# Fitting a nanobody to a helical site on a DUF309 protein

A surface that mixes nonpolar side chains with charged ones poses a chemical problem: a binder must cover the greasy parts without stripping water from charges it cannot pair. The helices of this target, a DUF309 domain-containing protein from unclassified Acidobacteriota, form such a site.

Target sequence: MNPEAKQENLRRGLELFNQRRFFDCHEALEAIWLEESESEKPFYQGLIQVAAGFHQLLEKRNPKGALSLVGAGAEKLRRYPPDSHGLDVAGLLRALEPWLAHLAAHGPTDDPPLPLLRPSR

Starting nanobody: QVQLVETGGGLVQPGGSLRLSCTASGFPFSKYGFNWVRQAPGKGLEWLSSINSDGSTTTYADSVKGRFTISRDNAKNTLYLQMNSLQPDDTAVYFCARVSPALPPGVMYYWGQGTQVTVSS

Co-folded model of the target and the binder:
């Protein structure tokens, strides 16, 4: 994938994630993942898994699947620097912590705030 | 834009044959695996067959093994399902589904609009 196309897909992925359009978000990020190096594939897969997890939760009403996907995604993202690819990965991971606890507790009272995926700085 | 278009359905007598086609556009077809699924009237989706990206691995549900053959032509961006020895309980809408390679099977599908197959005397 040429650098301009990769940058556009990443920008779209961010925007779609924050609009809660998680199916479309995973599509944009998967286009990057398909052509990415073996060392960087897990980073994009981690983002894809987080997006797919919230899609499973919100559109498919599948909290068990959501827990599994968000957990696997977070685990992959923890392997990378907190500002990888110009994204606030640390901020995303912090927002996911209450969600993982919430989903593991099998549907307690109030949902945590949905995470945002922001540029670093 | 991603598109999957199924064709080749129709009315056929018991014992007859049909070949379904699924034509893809808007994504790199040869990088994806595919499924054929069907939905009979008033029933849920039934997985029938899977094929990997280069066509080297195919799998089948027991209900269609030996009667149906999945194949692909990556040069034509087309997926096929050859259906032989059709019976009335094969009556359904048939869909091709793109499998997301970054996610577990069944988590994220992109579907075609489907093609109707009716087996009736």
């Amino acid at each position: 994938m040429n650098p301009e196309a990769k940058q556009e897909n990443l920008r779209r992925g961010l925007e779609l994630f924050n609009q809660r359009r998680f199916f479309d978000c995973h599509e944009a990020l998967e286009a990057i993942w398909l052509e990415e190096s073996e060392s960087e594939k897990p980073f994009y897969q981690g983002l894809i898994q987080v997006a797919a997890g919230f899609h499973q939760l919100l559109e498919k009403r599948n909290p068990k699947g959501a827990l599994s996907l968000v957990g696997a995604g977070a685990e992959k993202l923890r392997r990378y620097p907190p500002d990888s690819h110009g994204l606030d990965v640390a901020g995303l991971l912090r927002a996911l912590e209450p969600w993982l606890a919430h989903l593991a507790a099998h549907g307690p009272t109030d949902d945590p705030p949905l995470p945002l995926l922001r540029p670093s700085r | 834009q991603v598109q999957l278009v199924e064709t080749g359905g129709g009315l056929v007598q018991p014992g007859g044959s049909l070949r379904l086609s699924c034509t893809a556009s808007g994504f790199p077809f040869s990088k994806y695996g595919f499924n054929w699924v069907r939905q009979a009237p008033g029933k849920g989706l039934e997985w029938l067959s899977s094929i990997n990206s280069d066509g080297s691995t195919t799998t089948y549900a027991d209900s269609v093994k030996g009667r149906f053959t999945i194949s692909r032509d990556n040069a034509k961006n087309t997926l096929y399902l050859q259906m032989n020895s059709l019976q009335p309980d094969d009556t359904a809408v048939y869909f091709c589904a793109r499998v997301s390679p970054a996610l577990p099977p069944g988590v994220m599908y992109y579907w075609g609009q489907g093609t109707q197959v009716t087996v009736s005397s």

Numbering runs sequentially along each chain rather than following an antibody scheme. The target's nonpolar residues Phe23, Trp33, Ile48, Ala52 and Leu69 share the site with acidic Glu27 and Glu30. The binder engages them mainly through its CDR3 loop, where all the substitutions lie.

Every structure and binding effect here comes from computation, not measurement. Each step modifies the reference, meaning the best design so far.

## Step 1: M108L

The binder's Met108 rests against the target's Phe23, His26, Ala52 and His55. For M108L, predicted binding is steady, and the reference keeps methionine. Leucine loses Ala52 but retains the other partners, while the binder's Tyr32 gains contact with the target's Glu30. Either aliphatic side chain seems to suit this patch.

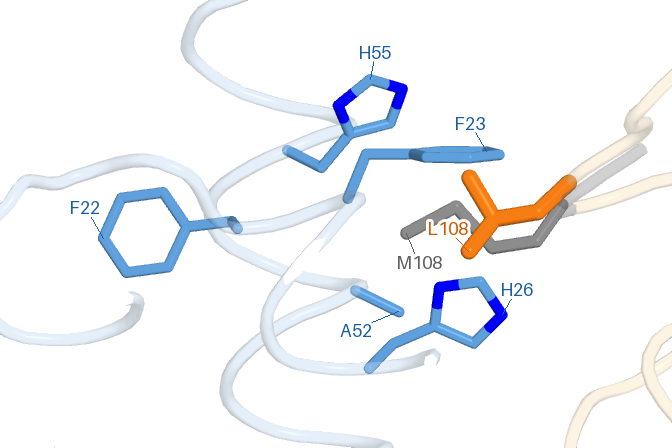
M108L beside target Phe23, His26, Ala52 and His55, with the old side chain gray, the new one orange and target residues blue. These views use one predicted model apiece and draw its polar contacts as dashes; the discussion ignores those that don't recur across predictions.

## Step 2: P104Y

The binder's Pro104 lies against the target's Leu69. P104Y is predicted to disfavor binding, so proline stays. The variant cannot be placed reliably on the target, but the loop may miss proline's compact ring and restricted backbone.

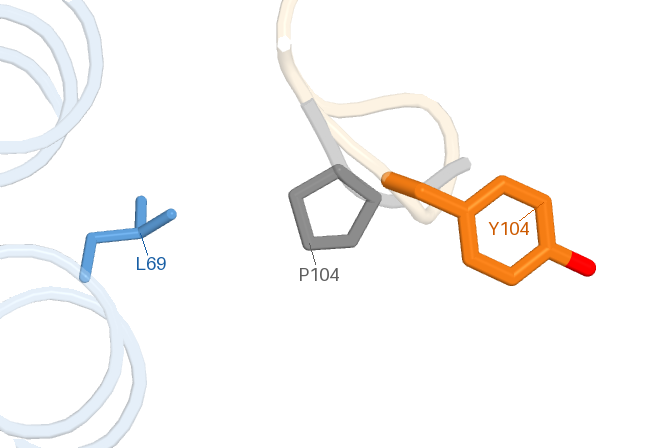
P104Y beside target Leu69.

## Step 3: Y109K

The binder's Tyr109 only grazes the target's Phe23. Y109K is expected to render the binder far less potent at binding than the reference, and is dropped. No dependable model of the complex emerges. Such a faint original contact cannot explain the loss; the added charge may be poorly accommodated.

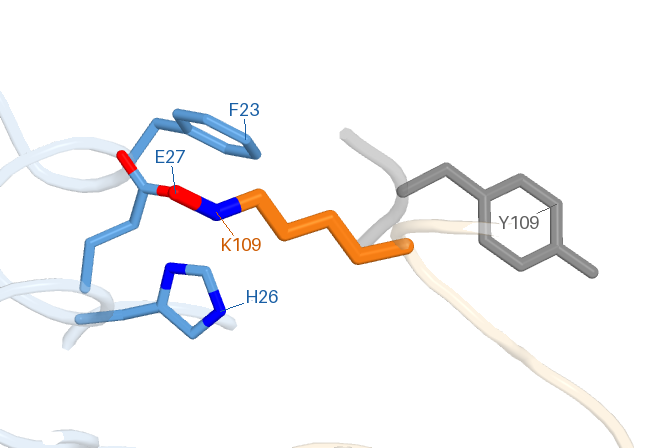
Y109K with target Phe23, His26 and Glu27.

## Step 4: Y109P

Proline now replaces the same tyrosine at the edge of the target's Phe23. Against the reference, the Y109P variant wins on predicted affinity and becomes the new reference. Pro109 also just brushes Phe23, so contacts do not explain the gain. Proline limits backbone rotation and may hold the loop nearer its bound shape.

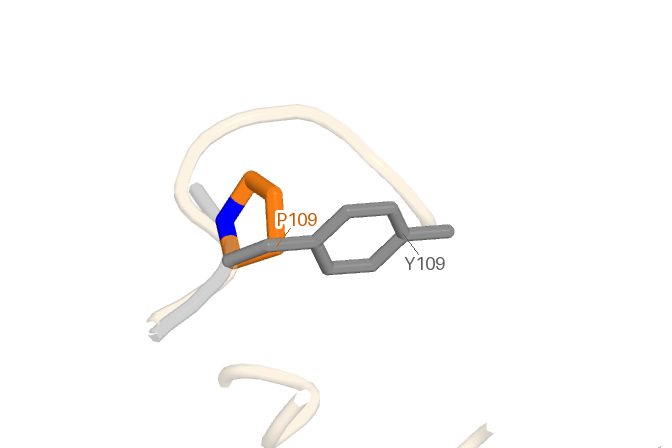
Y109P, with no target residue close enough to be drawn.

## Step 5: M108L/P109D

The binder's Met108 covers the target's Phe23, His26, Ala52 and His55, while its neighbor Pro109 skims Phe23. Adding M108L/P109D should make binding much weaker, by prediction, so neither is kept. The bound arrangement is uncertain. Since M108L alone is neutral in step 1, suspicion falls on aspartate, which removes the proline constraint and brings negative charge toward an acidic surface.

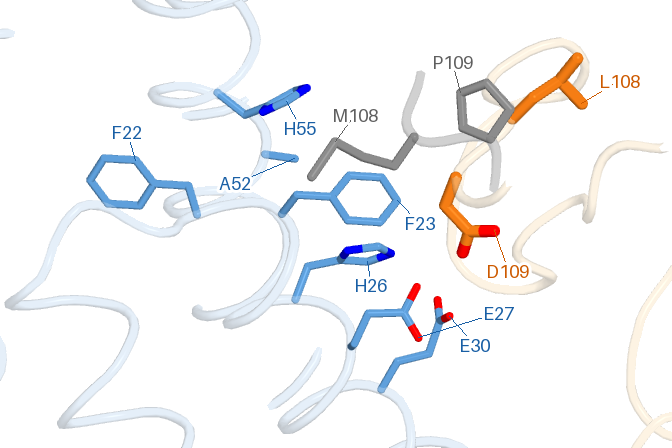
M108L/P109D laid onto the reference's pose, near target Phe23, His26, Glu27 and Glu30.

## Step 6: P104I/V107Q

The binder's Pro104 meets the target's Leu69. Its Val107, whose backbone hydrogen-bonds to the target's Gln56 in the starting design, now only brushes Ala52, Gln56 and Leu69. There is reason to expect that P104I/V107Q makes binding far weaker, and the pair is discarded. No trustworthy contacts are available. A looser backbone or glutamine's polar amide could contribute, but the effects cannot be separated.

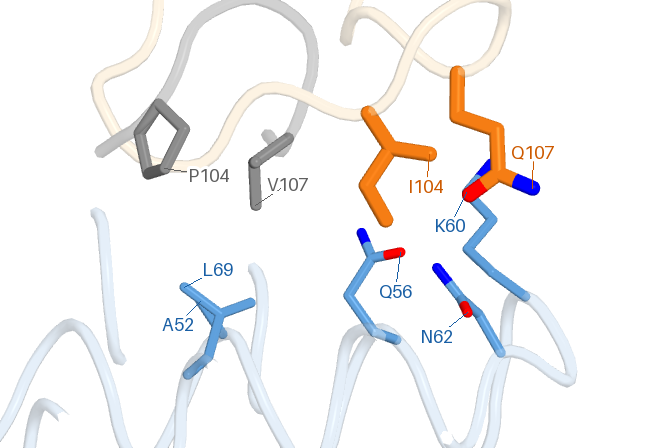
P104I/V107Q laid onto the reference's pose, near target Ala52, Gln56 and Leu69.

## Step 7: P101K

The binder's Pro101 sits against the target's Glu30 and Trp33. For P101K, predicted binding is much lower, and proline remains. Although lysine could in principle pair with glutamate, the variant finds no convincing placement. Proline rings pack well on aromatic residues, and a long, flexible chain probably sacrifices both fit and rigidity.

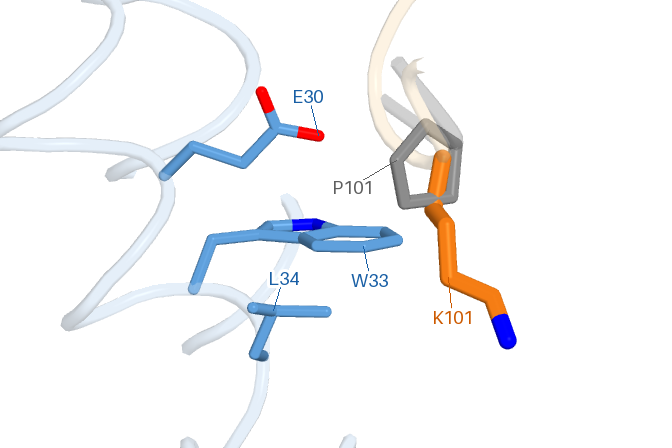
P101K with target Glu30, Trp33 and Leu34.

## Step 8: R98L/L103Y

The binder's Arg98 forms a salt bridge with the target's Glu27, and its Leu103 nestles against the target's Ile48, Gln49 and Ala52. R98L/L103Y is computed to strongly disfavor binding, leaving the reference unchanged. The new contacts are unresolved. Leucine cannot supply the charge pair, and tyrosine may crowd the helix; either or both could be responsible.

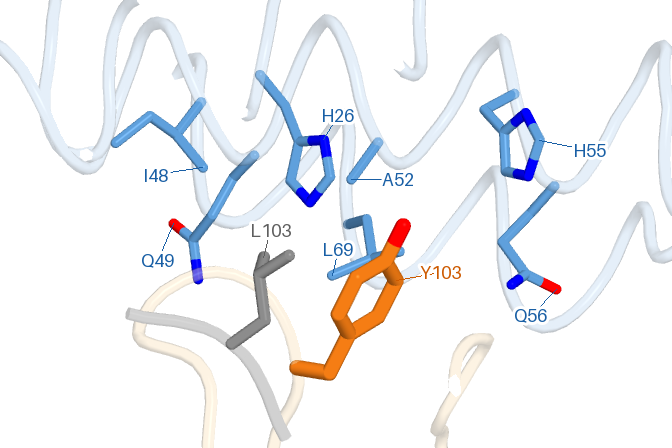
The L103Y substitution with target Ile48, Gln49 and Ala52.

## Step 9: M108Y/Y110F

The binder's Met108 and Tyr110 both lean on the target's Phe23, with methionine also reaching His26, Ala52 and His55. M108Y/Y110F is expected to leave the binder far less potent at binding, and is set aside. The modelled complex is too uncertain to interpret. A rigid, hydroxyl-bearing ring may fit position 108 poorly, though losing the hydroxyl at 110 could also matter.

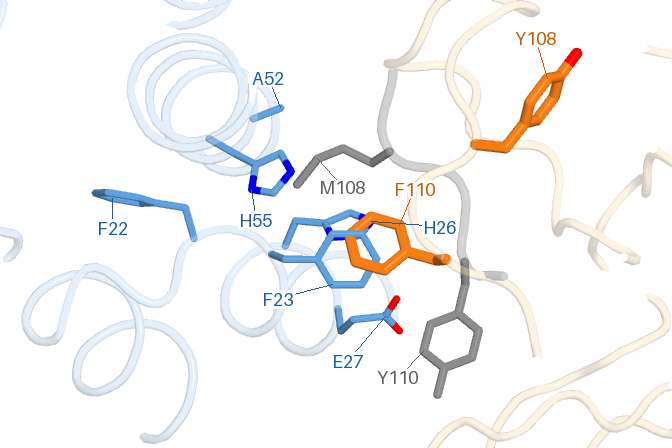
M108Y/Y110F laid onto the reference's pose, near target Phe23, His26, Ala52 and His55.

## Step 10: M108F

Here the binder's Met108 changes alone, amid the target's Phe23, His26, Ala52 and His55. Against the reference, the M108F variant loses on predicted affinity and is not retained. Phenylalanine keeps all those partners and adds the target's Phe22. Touching more residues need not mean fitting better: a flat ring probably adapts less well here than an aliphatic chain.

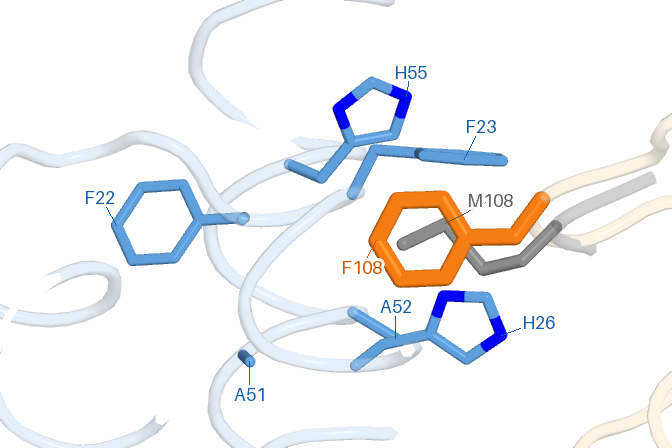
M108F with target Phe22, Phe23, His26, Ala52 and His55.

## Step 11: P104G

Glycine removes the ring that the binder's Pro104 lays on the target's Leu69. Adding P104G should make modelled binding much weaker, so the reference stands. No reliable bound geometry results. Glycine offers no side chain for packing and frees the backbone. Together with the tyrosine and isoleucine variants, this suggests that proline's shape matters here.

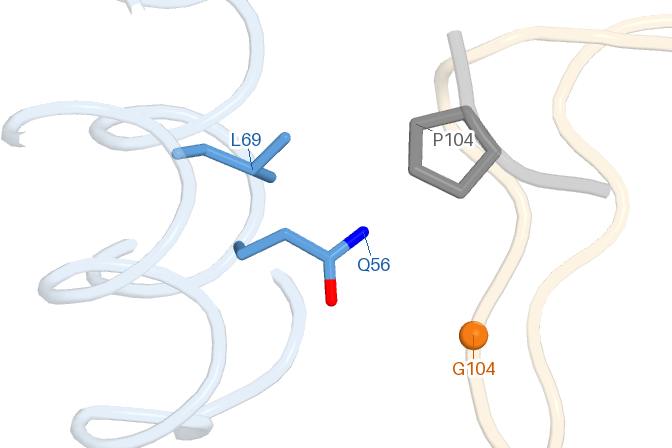
P104G laid onto the reference's pose, beside target Gln56 and Leu69.

## Step 12: S100P

The binder's Ser100 hydrogen-bonds to the target's Glu30. There is reason to expect that S100P makes binding weaker, and it is not carried forward. Pro100 loses that bond and only lightly touches the target's His26 and Glu30. The cost could reflect the missing bond or strain from placing another proline directly before the binder's Pro101.

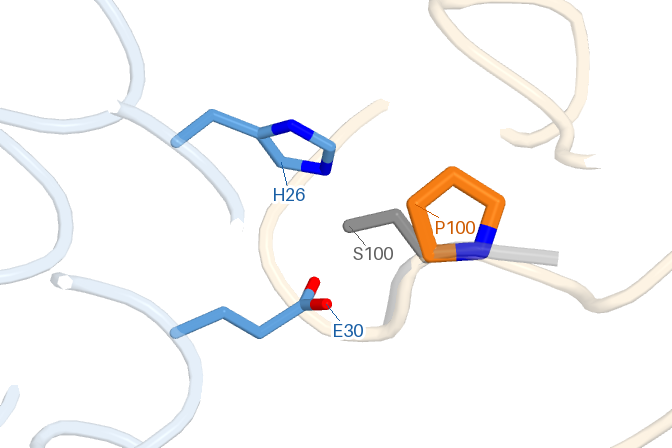
S100P with target His26 and Glu30.

## Step 13: A102Y

The binder's Ala102 tucks against the target's Trp33 and Ile48, its backbone hydrogen-bonded to Gln45. For A102Y, computed binding is far lower, so alanine stays. The variant's position on the target is unclear. A space suited to a methyl group probably cannot take a tyrosine ring without displacing the backbone.

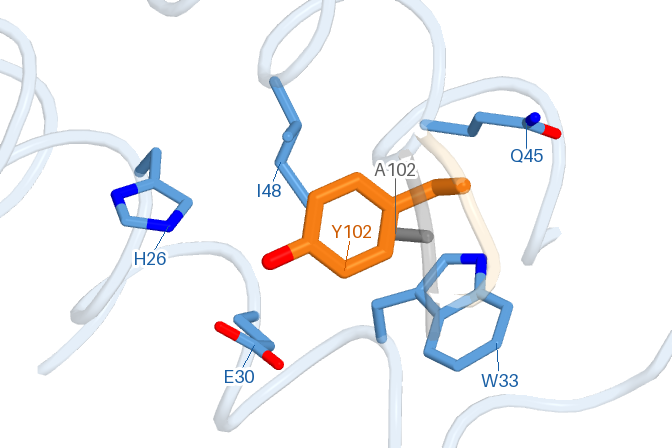
A102Y with target Trp33, Gln45 and Ile48.

## Step 14: S100A/M108L

The binder's Ser100 bonds to the target's Glu30, while its Met108 occupies the target's patch around Phe23 and His55. S100A/M108L is predicted to favor binding, and both substitutions enter the reference. Ala100 merely grazes the target's His26 and Glu30, while Leu108 contacts Phe23, His26, Ala52 and His55.

The serine hydrogen bond thus appears dispensable, making strain the likelier explanation for S100P. Alanine is never tested alone, and the neutral M108L result comes from a design with Tyr109, so credit belongs to the pair.

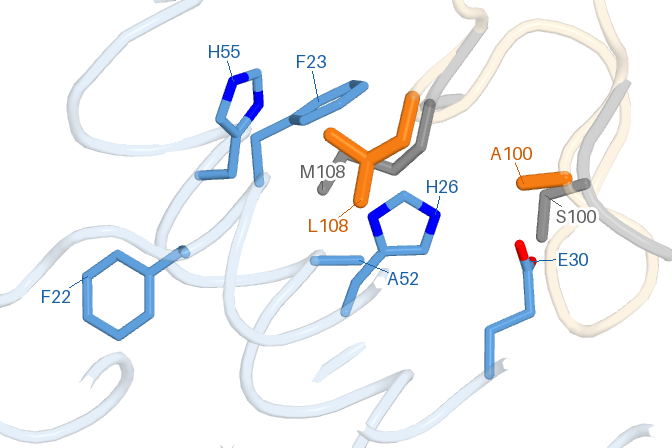
S100A/M108L with target Phe23, His26, Glu30, Ala52 and His55.

## Step 15: Y110L

The binder's Tyr110 presses against the target's Phe23. Y110L is expected to render the binder more potent at binding, and joins the reference. Leu110 makes only glancing contact with Phe23, so direct packing does not account for the gain. A smaller side chain may let the neighboring loop settle more comfortably.

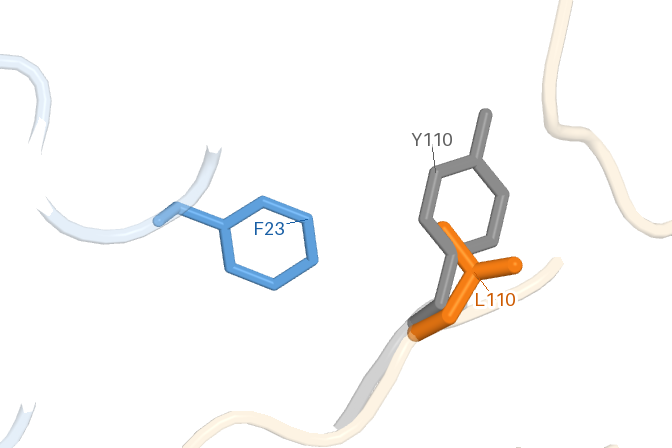
Y110L beside target Phe23.

## Step 16: P101L

Leucine replaces the binder's Pro101, which contacts the target's Glu30 and Trp33. Against the reference, the P101L variant loses heavily on predicted affinity and is dropped. Its contacts cannot be assigned with confidence. Since nonpolar leucine and charged lysine both fare badly, the position probably depends on proline's geometry.

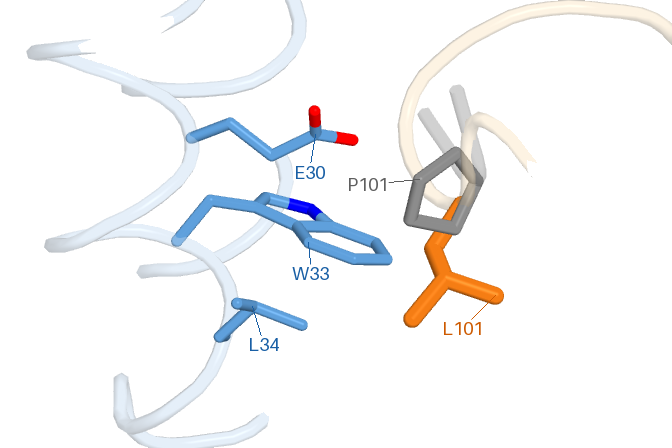
P101L with target Glu30, Trp33 and Leu34.

## What this target wants from a binder

The best design carries S100A/M108L/Y109P/Y110L. It is predicted to bind far better than the start, with a confidently modelled interface.

Final sequence: QVQLVETGGGLVQPGGSLRLSCTASGFPFSKYGFNWVRQAPGKGLEWLSSINSDGSTTTYADSVKGRFTISRDNAKNTLYLQMNSLQPDDTAVYFCARVAPALPPGVLPLWGQGTQVTVSS

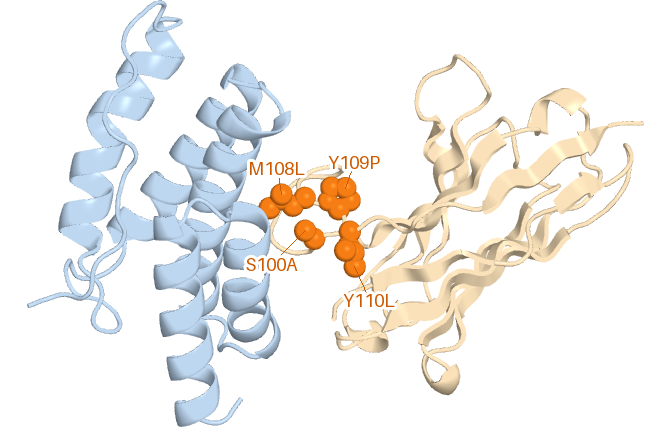
The final complex, with the target pale blue, the binder pale orange and the S100A/M108L/Y109P/Y110L side chains as orange spheres.

The predictions favor a compact, constrained, largely nonpolar CDR3. The binder's Pro101, Ala102, Leu103 and Pro104 carry the core, covering the target's Trp33, Ile48, Ala52 and Leu69. Binder position 108 suits an aliphatic chain, leucine or methionine, against the target's Phe23, His26, Ala52 and His55.

The target's acids also have partners. In the final model, the binder's Arg98 forms salt bridges with Glu27 and Glu30. From CDR1, Tyr32 hydrogen-bonds to Glu30 and joins Lys31 against the target's Leu34.

At the binder's lightly contacting positions, the predictions favor proline at 109, leucine at 110 and, alongside Leu108, alanine at 100. They argue against replacing Pro101 or Pro104, placing aromatic rings at 102 or 108, introducing charge at 109 or proline at 100, and combining the loss of Arg98 with a bulkier residue at 103.